# Helix by helix: a two-helix minibinder against an ECF sigma-70 factor

The target is RNA polymerase sigma-70 factor (ECF subfamily) from Zhihengliuella halotolerans.

Target sequence: MNTNLPPPAATPTDEALLRRARTGDGDAYGLLFDRHHQRIFRHALRFVAADQAEDVVAMTFLETWRRRNDVPDDDGRFLPWLIVTASNVARNYTRTERRYRRFLARLPPTPQEPDPALDVAHHVDSHQTSRELSTAFKQLPRKDQAVLTLCVLEELSTVEAGLALGIPVGTVKSRLSRAKRRLADKVPHLHQHLHFSL

Starting design: MKPSLLEYMERTLRKFQEQDKQFEKDLDLLLKSPEVDEEDVKEFVEDYEDFRRYKKKFEREFYRIFGKNYLKKFRKKR

Modelled complex:
Amino acid sequence: MNTNLPPPAATPTDEALLRRARTGDGDAYGLLFDRHHQRIFRHALRFVAADQAEDVVAMTFLETWRRRNDVPDDDGRFLPWLIVTASNVARNYTRTERRYRRFLARLPPTPQEPDPALDVAHHVDSHQTSRELSTAFKQLPRKDQAVLTLCVLEELSTVEAGLALGIPVGTVKSRLSRAKRRLADKVPHLHQHLHFSL
Amino acid sequence: MKPSLLEYMERTLRKFQEQDKQFEKDLDLLLKSPEVDEEDVKEFVEDYEDFRRYKKKFEREFYRIFGKNYLKKFRKKR
Repeated sequence: MNTNLPPPAATPTDEALLRRARTGDGDAYGLLFDRHHQRIFRHALRFVAADQAEDVVAMTFLETWRRRNDVPDDDGRFLPWLIVTASNVARNYTRTERRYRRFLARLPPTPQEPDPALDVAHHVDSHQTSRELSTAFKQLPRKDQAVLTLCVLEELSTVEAGLALGIPVGTVKSRLSRAKRRLADKVPHLHQHLHFSL
Repeated sequence: MKPSLLEYMERTLRKFQEQDKQFEKDLDLLLKSPEVDEEDVKEFVEDYEDFRRYKKKFEREFYRIFGKNYLKKFRKKR
């Protein structure tokens, strides 16, 4: 009757789905979301609390939809676009939150005041190790954050990262080396772990 | 089981609508507070204007992505 294994059709590439999204195909865009939203959510947690990270994901995909004709559609450049866009969205969120919190400090307090810095992350870690690393990462220059994200977390080659950021490979390599050192300086225990692999 | 794109964007849209109401409320309190200076008001208004521009853009694209079903549901009372 129906003993079919899963359909043999290859999963469409990000670029194929993006080209369909450009024609207004919302279903194709939903597939891009399904593929990448968890990775973008985890990236956003480096900058904001979990409920704000959901907003960063939504804003990132909306911005990418709005600019879908401008997003590069070759050579696996979709995910790097999402990551760069998510970083920009998250940093704007952080700046706005700081200004708003300063304003709130002048208003009469209400009994219910959330503590966004103490927000419960789902399963970040049972310890605070990744919080220390996340804090140190946020202190890095944005250029260093970008190359670490693309090359270390997303495991892109330096060539791929250079294409995504619009910079020469040599610049990617020098920034990556400097970013690793700066991160190790901020988290001394991490120095041992950053000495792995090429 | 995992939240869909629609669910993510709908939750954020609702948060933006709530924030819009909260900004208006906070502005009223700010303008009545004698301890708040002009620079605080200017910064708040700038943030509010930026937020409202982004909220309108988000709404427009949300309904373009998910179609007129949401528009019909909310505009049917015309």

All structures and binding results described here were computed by a model; none was measured.

## Helix 1 beside D51, D55 and L62

Trial 1 paired K2V with K15Y and ranked lower than the incumbent, here the starting design. K2, in the N-terminal loop, only grazed the target's Q38. K15, midway along helix 1, used its side chain to hydrogen-bond to the backbone of the target's D51 and to form a salt bridge with D55. Tyrosine has no positive charge to offer D55, a likely reason for the drop, although the variant's pose was too uncertain to show it. The incumbent stayed.

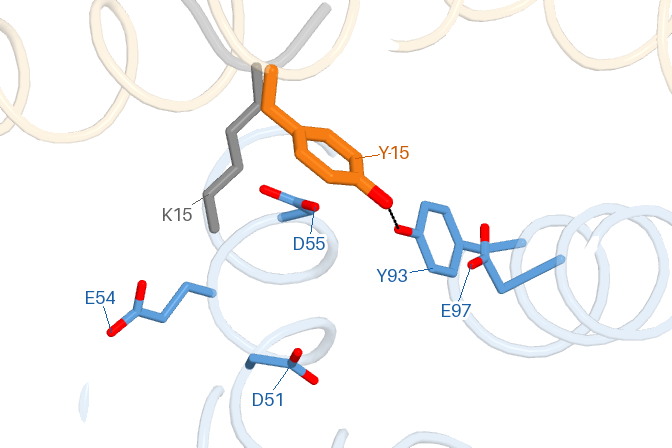
Close-up of K15Y near target residues D51, D55 and Y93, with the old side chain in gray, the new one in orange and the target's residues in blue. The close-ups each come from a single predicted structure, whose polar contacts are dashed; the text counts only contacts that most of the models share.

Trial 2 combined M9Y and E46R, and was a poorer predicted binder than the incumbent, which was kept. M9, on helix 1, packed against the target's F61 and L62; E46, on helix 2, lay near R99 with little contact. Arginine at 46 would bring a positive charge toward the positive R99, which may have hurt. No reliable pose emerged, so the share owed to M9Y is unknown.

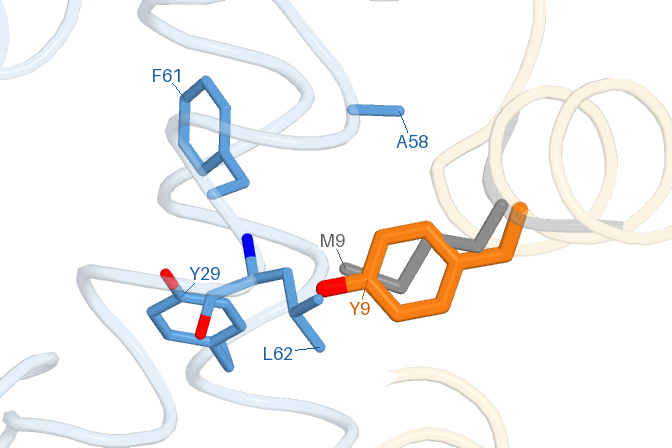
Close-up of M9Y beside target residues A58, F61 and L62.

## The faces toward F103 and M59

Trial 3 joined E43A, F44I and F62Y, all on helix 2, and ranked level with the incumbent, which was retained. F44 packed on the target's Y100 and F103, while E43 and F62 made only slight contact with R99 and L62. Isoleucine is still nonpolar, which may be why so little changed, but the new contacts could not be placed with confidence.

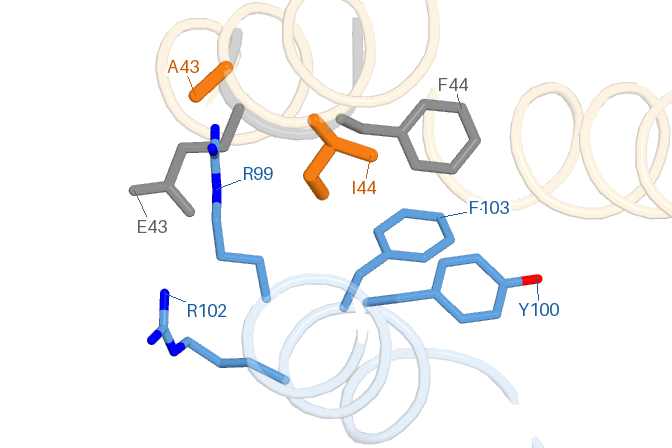
Close-up of F44I and E43A, with the variant laid onto the earlier design's pose, near target residues R99, Y100 and F103.

Trial 4 brought together K2L, F16W and E46D, and the calculation saw no real difference from the incumbent, which stayed in place. F16, on helix 1, packed on the target's M59; K2 and E46 sat at the margins, near Q38 and R99. Tryptophan, like phenylalanine, is large and aromatic, so it may have served M59 similarly, though the model settled on no firm pose.

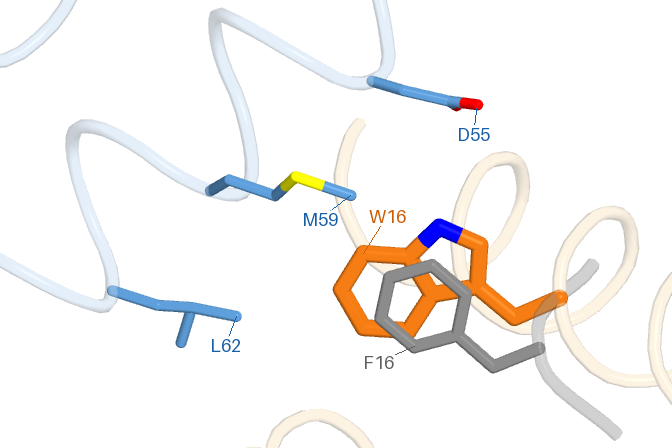
Close-up of F16W beside target residues D55, M59 and L62.

## From the loop at R106 to helix 2 at L62

Trial 5 made three mutations, E35R, Y54F and E61A, and was disfavored by the calculation, so none was carried forward. E35, in the loop between the helices, made a hydrogen bond from its backbone to the target's R106. On helix 2, Y54 packed on M59 and E61 on L62 and R66. Alanine is much smaller than glutamate and probably covers L62 and R66 less well. The new pose was unclear, and the three effects cannot be separated.

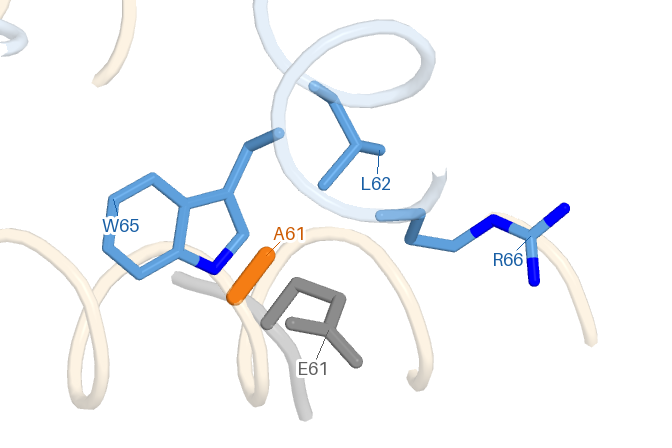
Close-up of E61A near target residues L62, W65 and R66.

Trial 6 tested M9R with E43K, and ranked below the incumbent, which remained. M9 again faced the target's F61 and L62 from helix 1, and E43 lay close to R99 from helix 2. Arginine would place a charge against two nonpolar side chains, a plausible cause of the loss. The lysine at 43, near R99, may also have contributed; without a trustworthy pose, the two stay entangled.

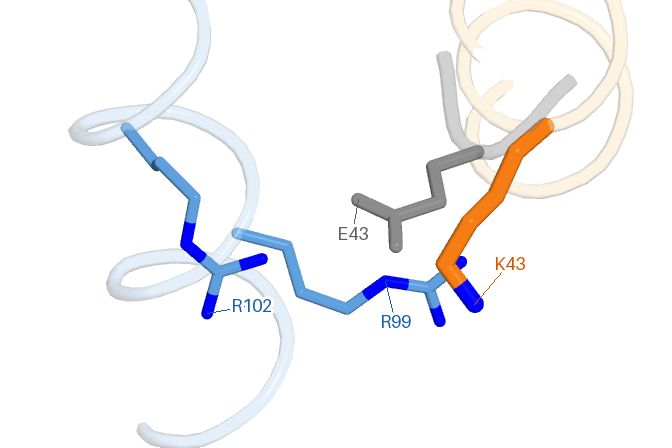
Close-up of E43K, with the variant laid onto the earlier design's pose, near target residues R99 and R102.

## Along helix 1, from D55 to F103

Trial 7 changed three helix 1 residues, T12G, F23Y and L30P, and proved a poorer predicted binder than the incumbent, which was kept. T12 hydrogen-bonded to the target's D55 and packed on D55 and A58; F23 packed on Y100, and L30 on F103. Glycine has no side chain with which to cover D55 and A58, which probably cost something. The model could not fix the variant's contacts, so neither F23Y nor L30P can be judged alone.

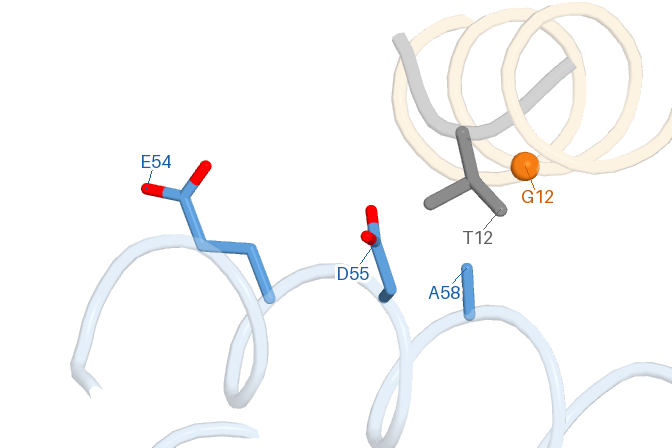
Close-up of T12G near target residues E54, D55 and A58.

Trial 8 combined F16I, Q22Y and E61N, and ranked lower, leaving the incumbent unchanged. On helix 1, F16 packed on the target's M59 and Q22 just reached Y100; on helix 2, E61 packed on L62 and R66. Asparagine is shorter than glutamate and may reach those two residues less well. The pose was again unsettled, and the blame cannot be divided.

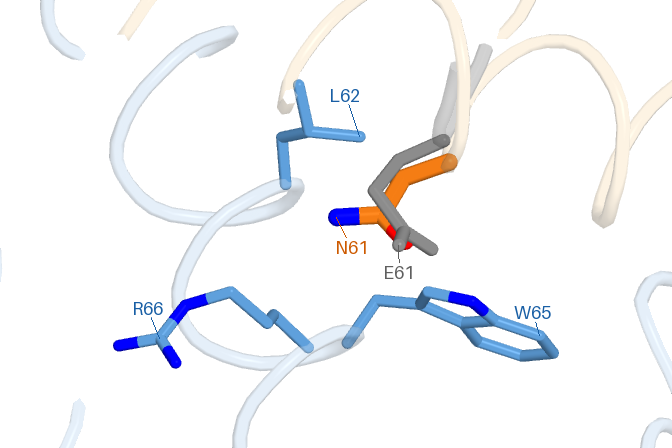
Close-up of E61N beside target residues L62, W65 and R66.

## The loop by R106 and both ends of helix 1

Trial 9 altered the loop with E35D and D37N, and came out even with the incumbent, which was retained. The backbone of E35 hydrogen-bonded to the target's R106, while D37 had no lasting contact. Because that hydrogen bond did not depend on the side chain, a shorter acid at 35 might be expected to matter little. The variant's contacts were not resolved.

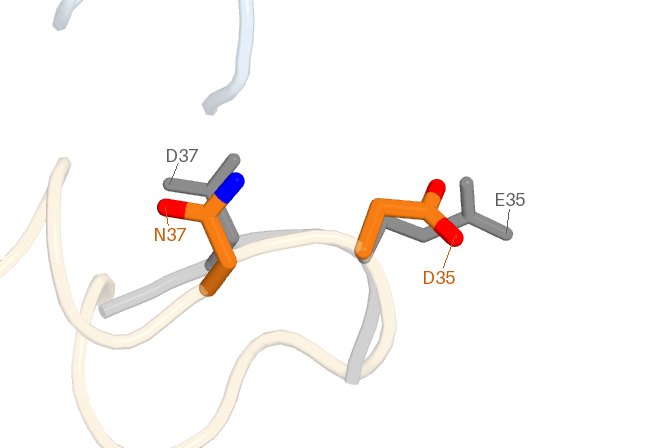
Close-up of E35D and D37N, with the variant laid onto the earlier design's pose and no target residue close enough to be drawn.

Trial 10 grouped L5K, Q22T and F44H, and was disfavored relative to the incumbent, which stayed. L5, near the start of helix 1, packed on the target's Y29 and F33; Q22, farther along, scarcely met Y100; F44, on helix 2, packed on Y100 and F103. Lysine puts a charge where L5 had offered a nonpolar surface to two aromatic rings, a likely penalty. No dependable pose was available to weigh it against the other changes.

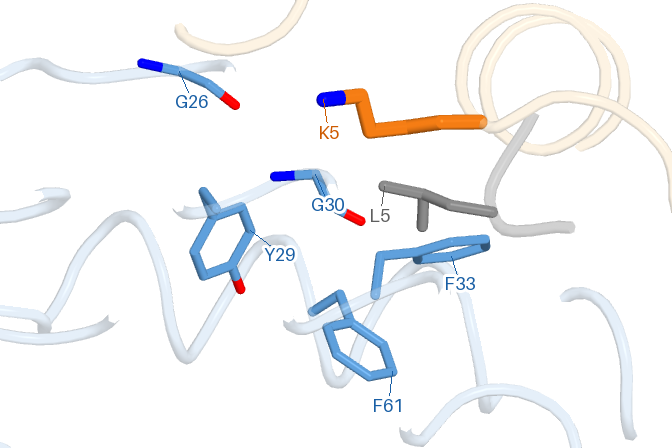
Close-up of L5K near target residues Y29, G30 and F33.

Trial 11 put M9L, L30F and E35K together, and ranked far higher than the incumbent, so all three were carried forward. L9 packed on the target's A58 and L62, where M9 had met F61 and L62. F30 kept F103 and added L107, perhaps because phenylalanine is larger than leucine. K35 lost the backbone hydrogen bond to R106 and found no steady partner. Elsewhere, K15 now also packed on D55, F16 on Y93 and D26 on L104. The gain belongs to the set, not to any one member.

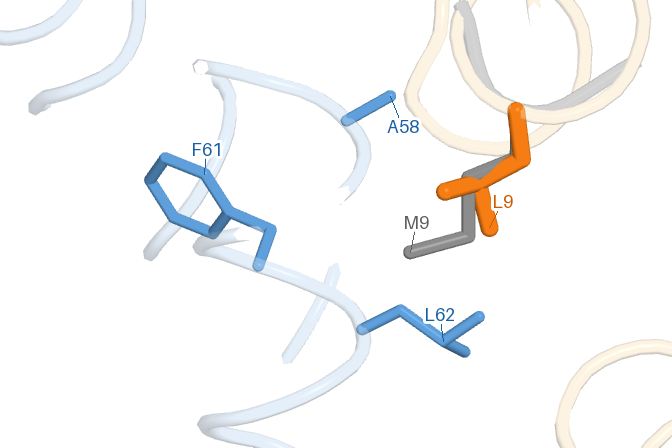
Close-up of M9L beside target residues A58, F61 and L62.

## F33, T96 and the A58 to L62 surface

Trial 12 introduced Y8S, F16Y and F51Y, and ranked lower than the new incumbent, which was kept. Y8, on helix 1, had packed on the target's F33, H37, E54 and V57; S8 retained only F33, as expected of a much smaller side chain. F16 went from D55, M59 and Y93 to M59 alone as tyrosine, and residue 51, on helix 2, kept T96 but lost E97. Y54 also lost N92, and K57 its salt bridge with E63.

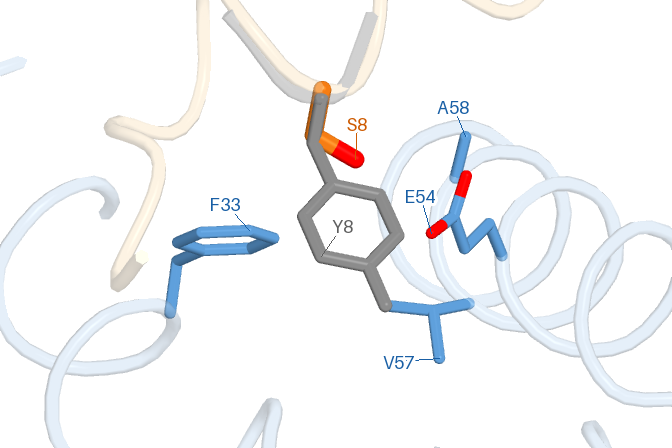
Close-up of Y8S, with the old binder laid onto the new pose, near target residues F33, E54 and V57.

Trial 13 made two helix 2 mutations, F51H and F58Y, and was a better predicted binder than the incumbent; both were carried forward. H51 packed on the target's T96 and E97, just as F51 had, and Y58 stayed against A58, M59 and L62. The contacts therefore do not explain the gain, nor show which mutation supplied it.

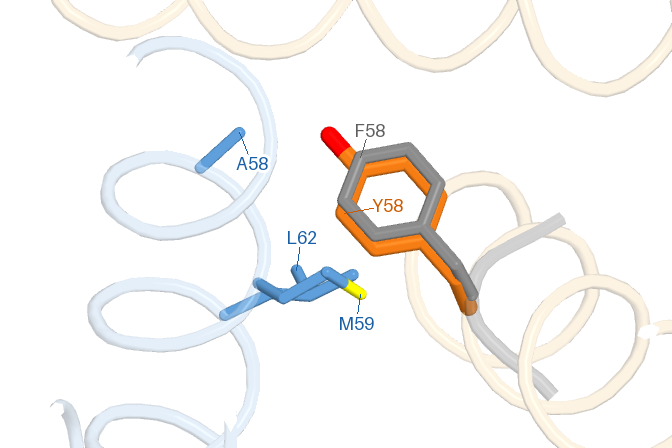
Close-up of F58Y near target residues A58, M59 and L62.

## D55, W65 and Y100

Trial 14 paired T12F with F23Y on helix 1, and was favored over the incumbent, so both were carried forward. T12 had hydrogen-bonded to the target's D55 and packed on D55 and A58. F12 gave up the hydrogen bond but packed on M59 and L62 as well, a fitting place for a large nonpolar side chain. Y23 packed on Y100, which F23 had barely met. E61 gained W65 and I65 gained Y29, while F16 lost D55, M59 and Y93.

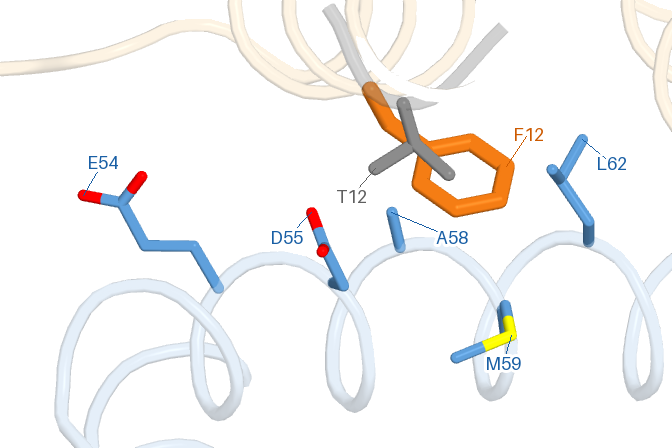
Close-up of T12F beside target residues D55, A58, M59 and L62.

Trial 15 combined K15M, Y54H and E61V, and ranked far lower than the incumbent, which remained. K15 had held the backbone of the target's D51 and the charge of D55; on helix 2, Y54 lay near N92 and E61 packed on W65 and R66. Methionine is uncharged and cannot keep the salt bridge with D55, a probable part of the loss. The variant's pose was not dependable, so the other two mutations may share it.

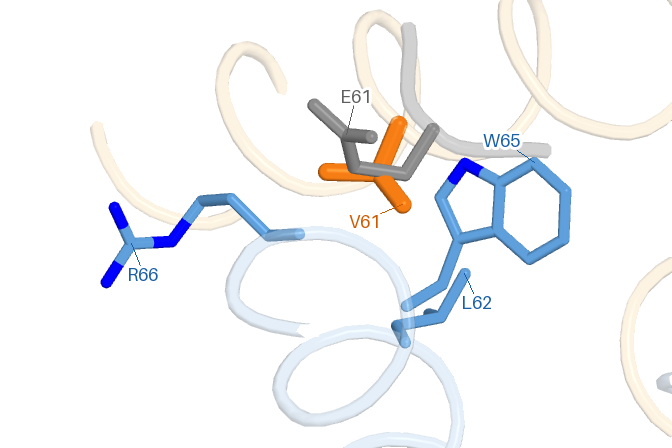
Close-up of E61V near target residues L62, W65 and R66.

Trial 16 joined D20E, E61L and R64Q, and ranked higher than the incumbent, so all three were carried forward. Residue 20, on helix 1, had no steady target contact before or after. On helix 2, L61 kept the target's W65 and R66 and added L62, where a nonpolar side chain is well suited. Q64 hydrogen-bonded to W65 and packed on it, whereas R64 had hardly met it. K57 stopped packing on R66. Credit is shared.

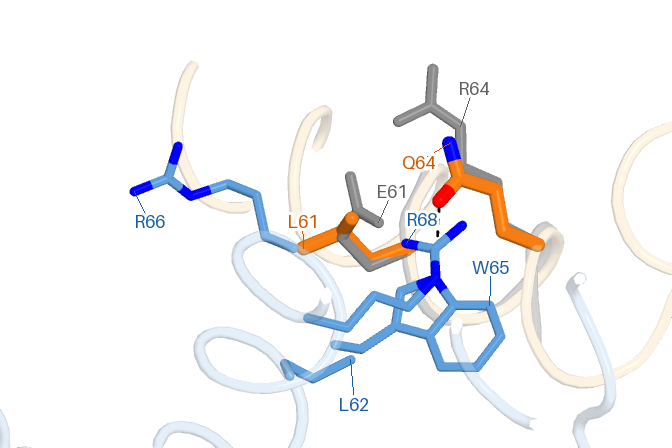
Close-up of E61L and R64Q near target residues L62, W65 and R66.

Trial 17 tested F12Y, Q19K and F30L, all on helix 1, and was a poorer predicted binder than the incumbent, which stayed. Y12 packed on the same target residues as F12: D55, A58, M59 and L62. K19 packed on Y100 but lost the hydrogen bond that Q19 had made there. L30 barely met F103 and no longer reached L107, perhaps because leucine is smaller than phenylalanine.

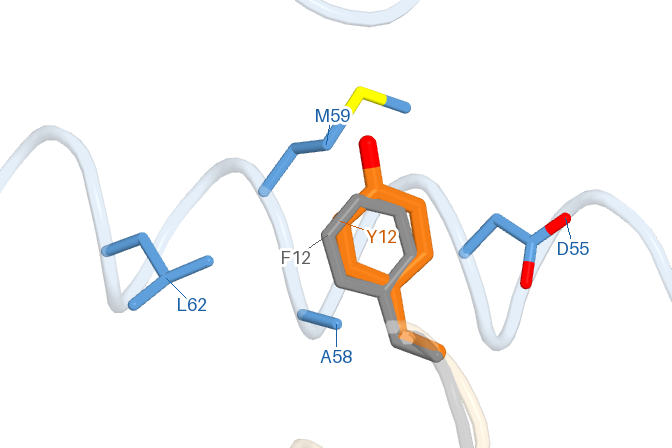
Close-up of F12Y beside target residues D55, A58, M59 and L62.

The design from trial 16 was the overall best, and ranked far higher than the starting design.

Final design: MKPSLLEYLERFLRKFQEQEKQYEKDLDLFLKSPKVDEEDVKEFVEDYEDHRRYKKKYERLFYQIFGKNYLKKFRKKR

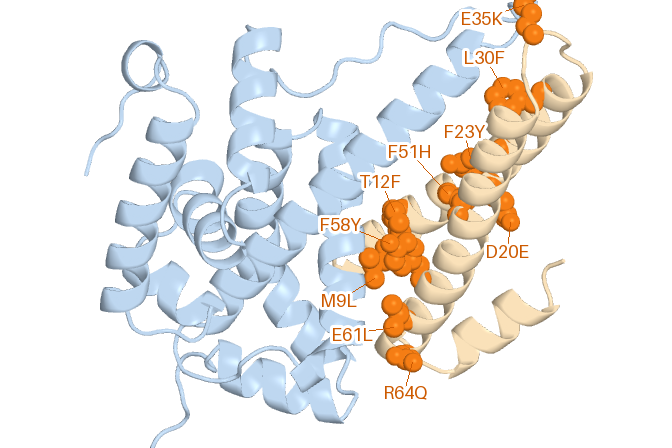
The whole final complex, with the target in pale blue, the binder in pale orange and the side chains that differ from the start as orange spheres.

## What this target wants from a binder

The predictions favor a helix 1 that is largely nonpolar but carries a few exact polar contacts. L5 faces the target's Y29 and F33, L9 faces A58 and L62, F12 covers A58, M59 and L62, and F30 meets F103 and L107. Charge at 5 or 9, and loss of size at 12 or 30, appeared only in variants that ranked lower, always with other mutations. Y8 seems to need its bulk against F33, E54 and V57.

K15 is best left as lysine: both neutral replacements came in lower-ranked sets, and its partners are the backbone of D51 and the acid D55. Q19 and Y23 serve Y100, by hydrogen bond and by packing.

On helix 2, F44 packs on Y100 and F103, Y58 on M59 and L62, and L61 on L62, W65 and R66. At 61, alanine, asparagine and valine all fell within mixed sets, while leucine rose within one. Q64 suits W65.

D40 and D47 form salt bridges with R106 and R99, and R11 with E54; these were never varied, so their worth is inferred from charge alone. Added positive charge near R99, at 43 or 46, is best avoided. Position 35 remains unsettled, since arginine and lysine there fared differently in different company.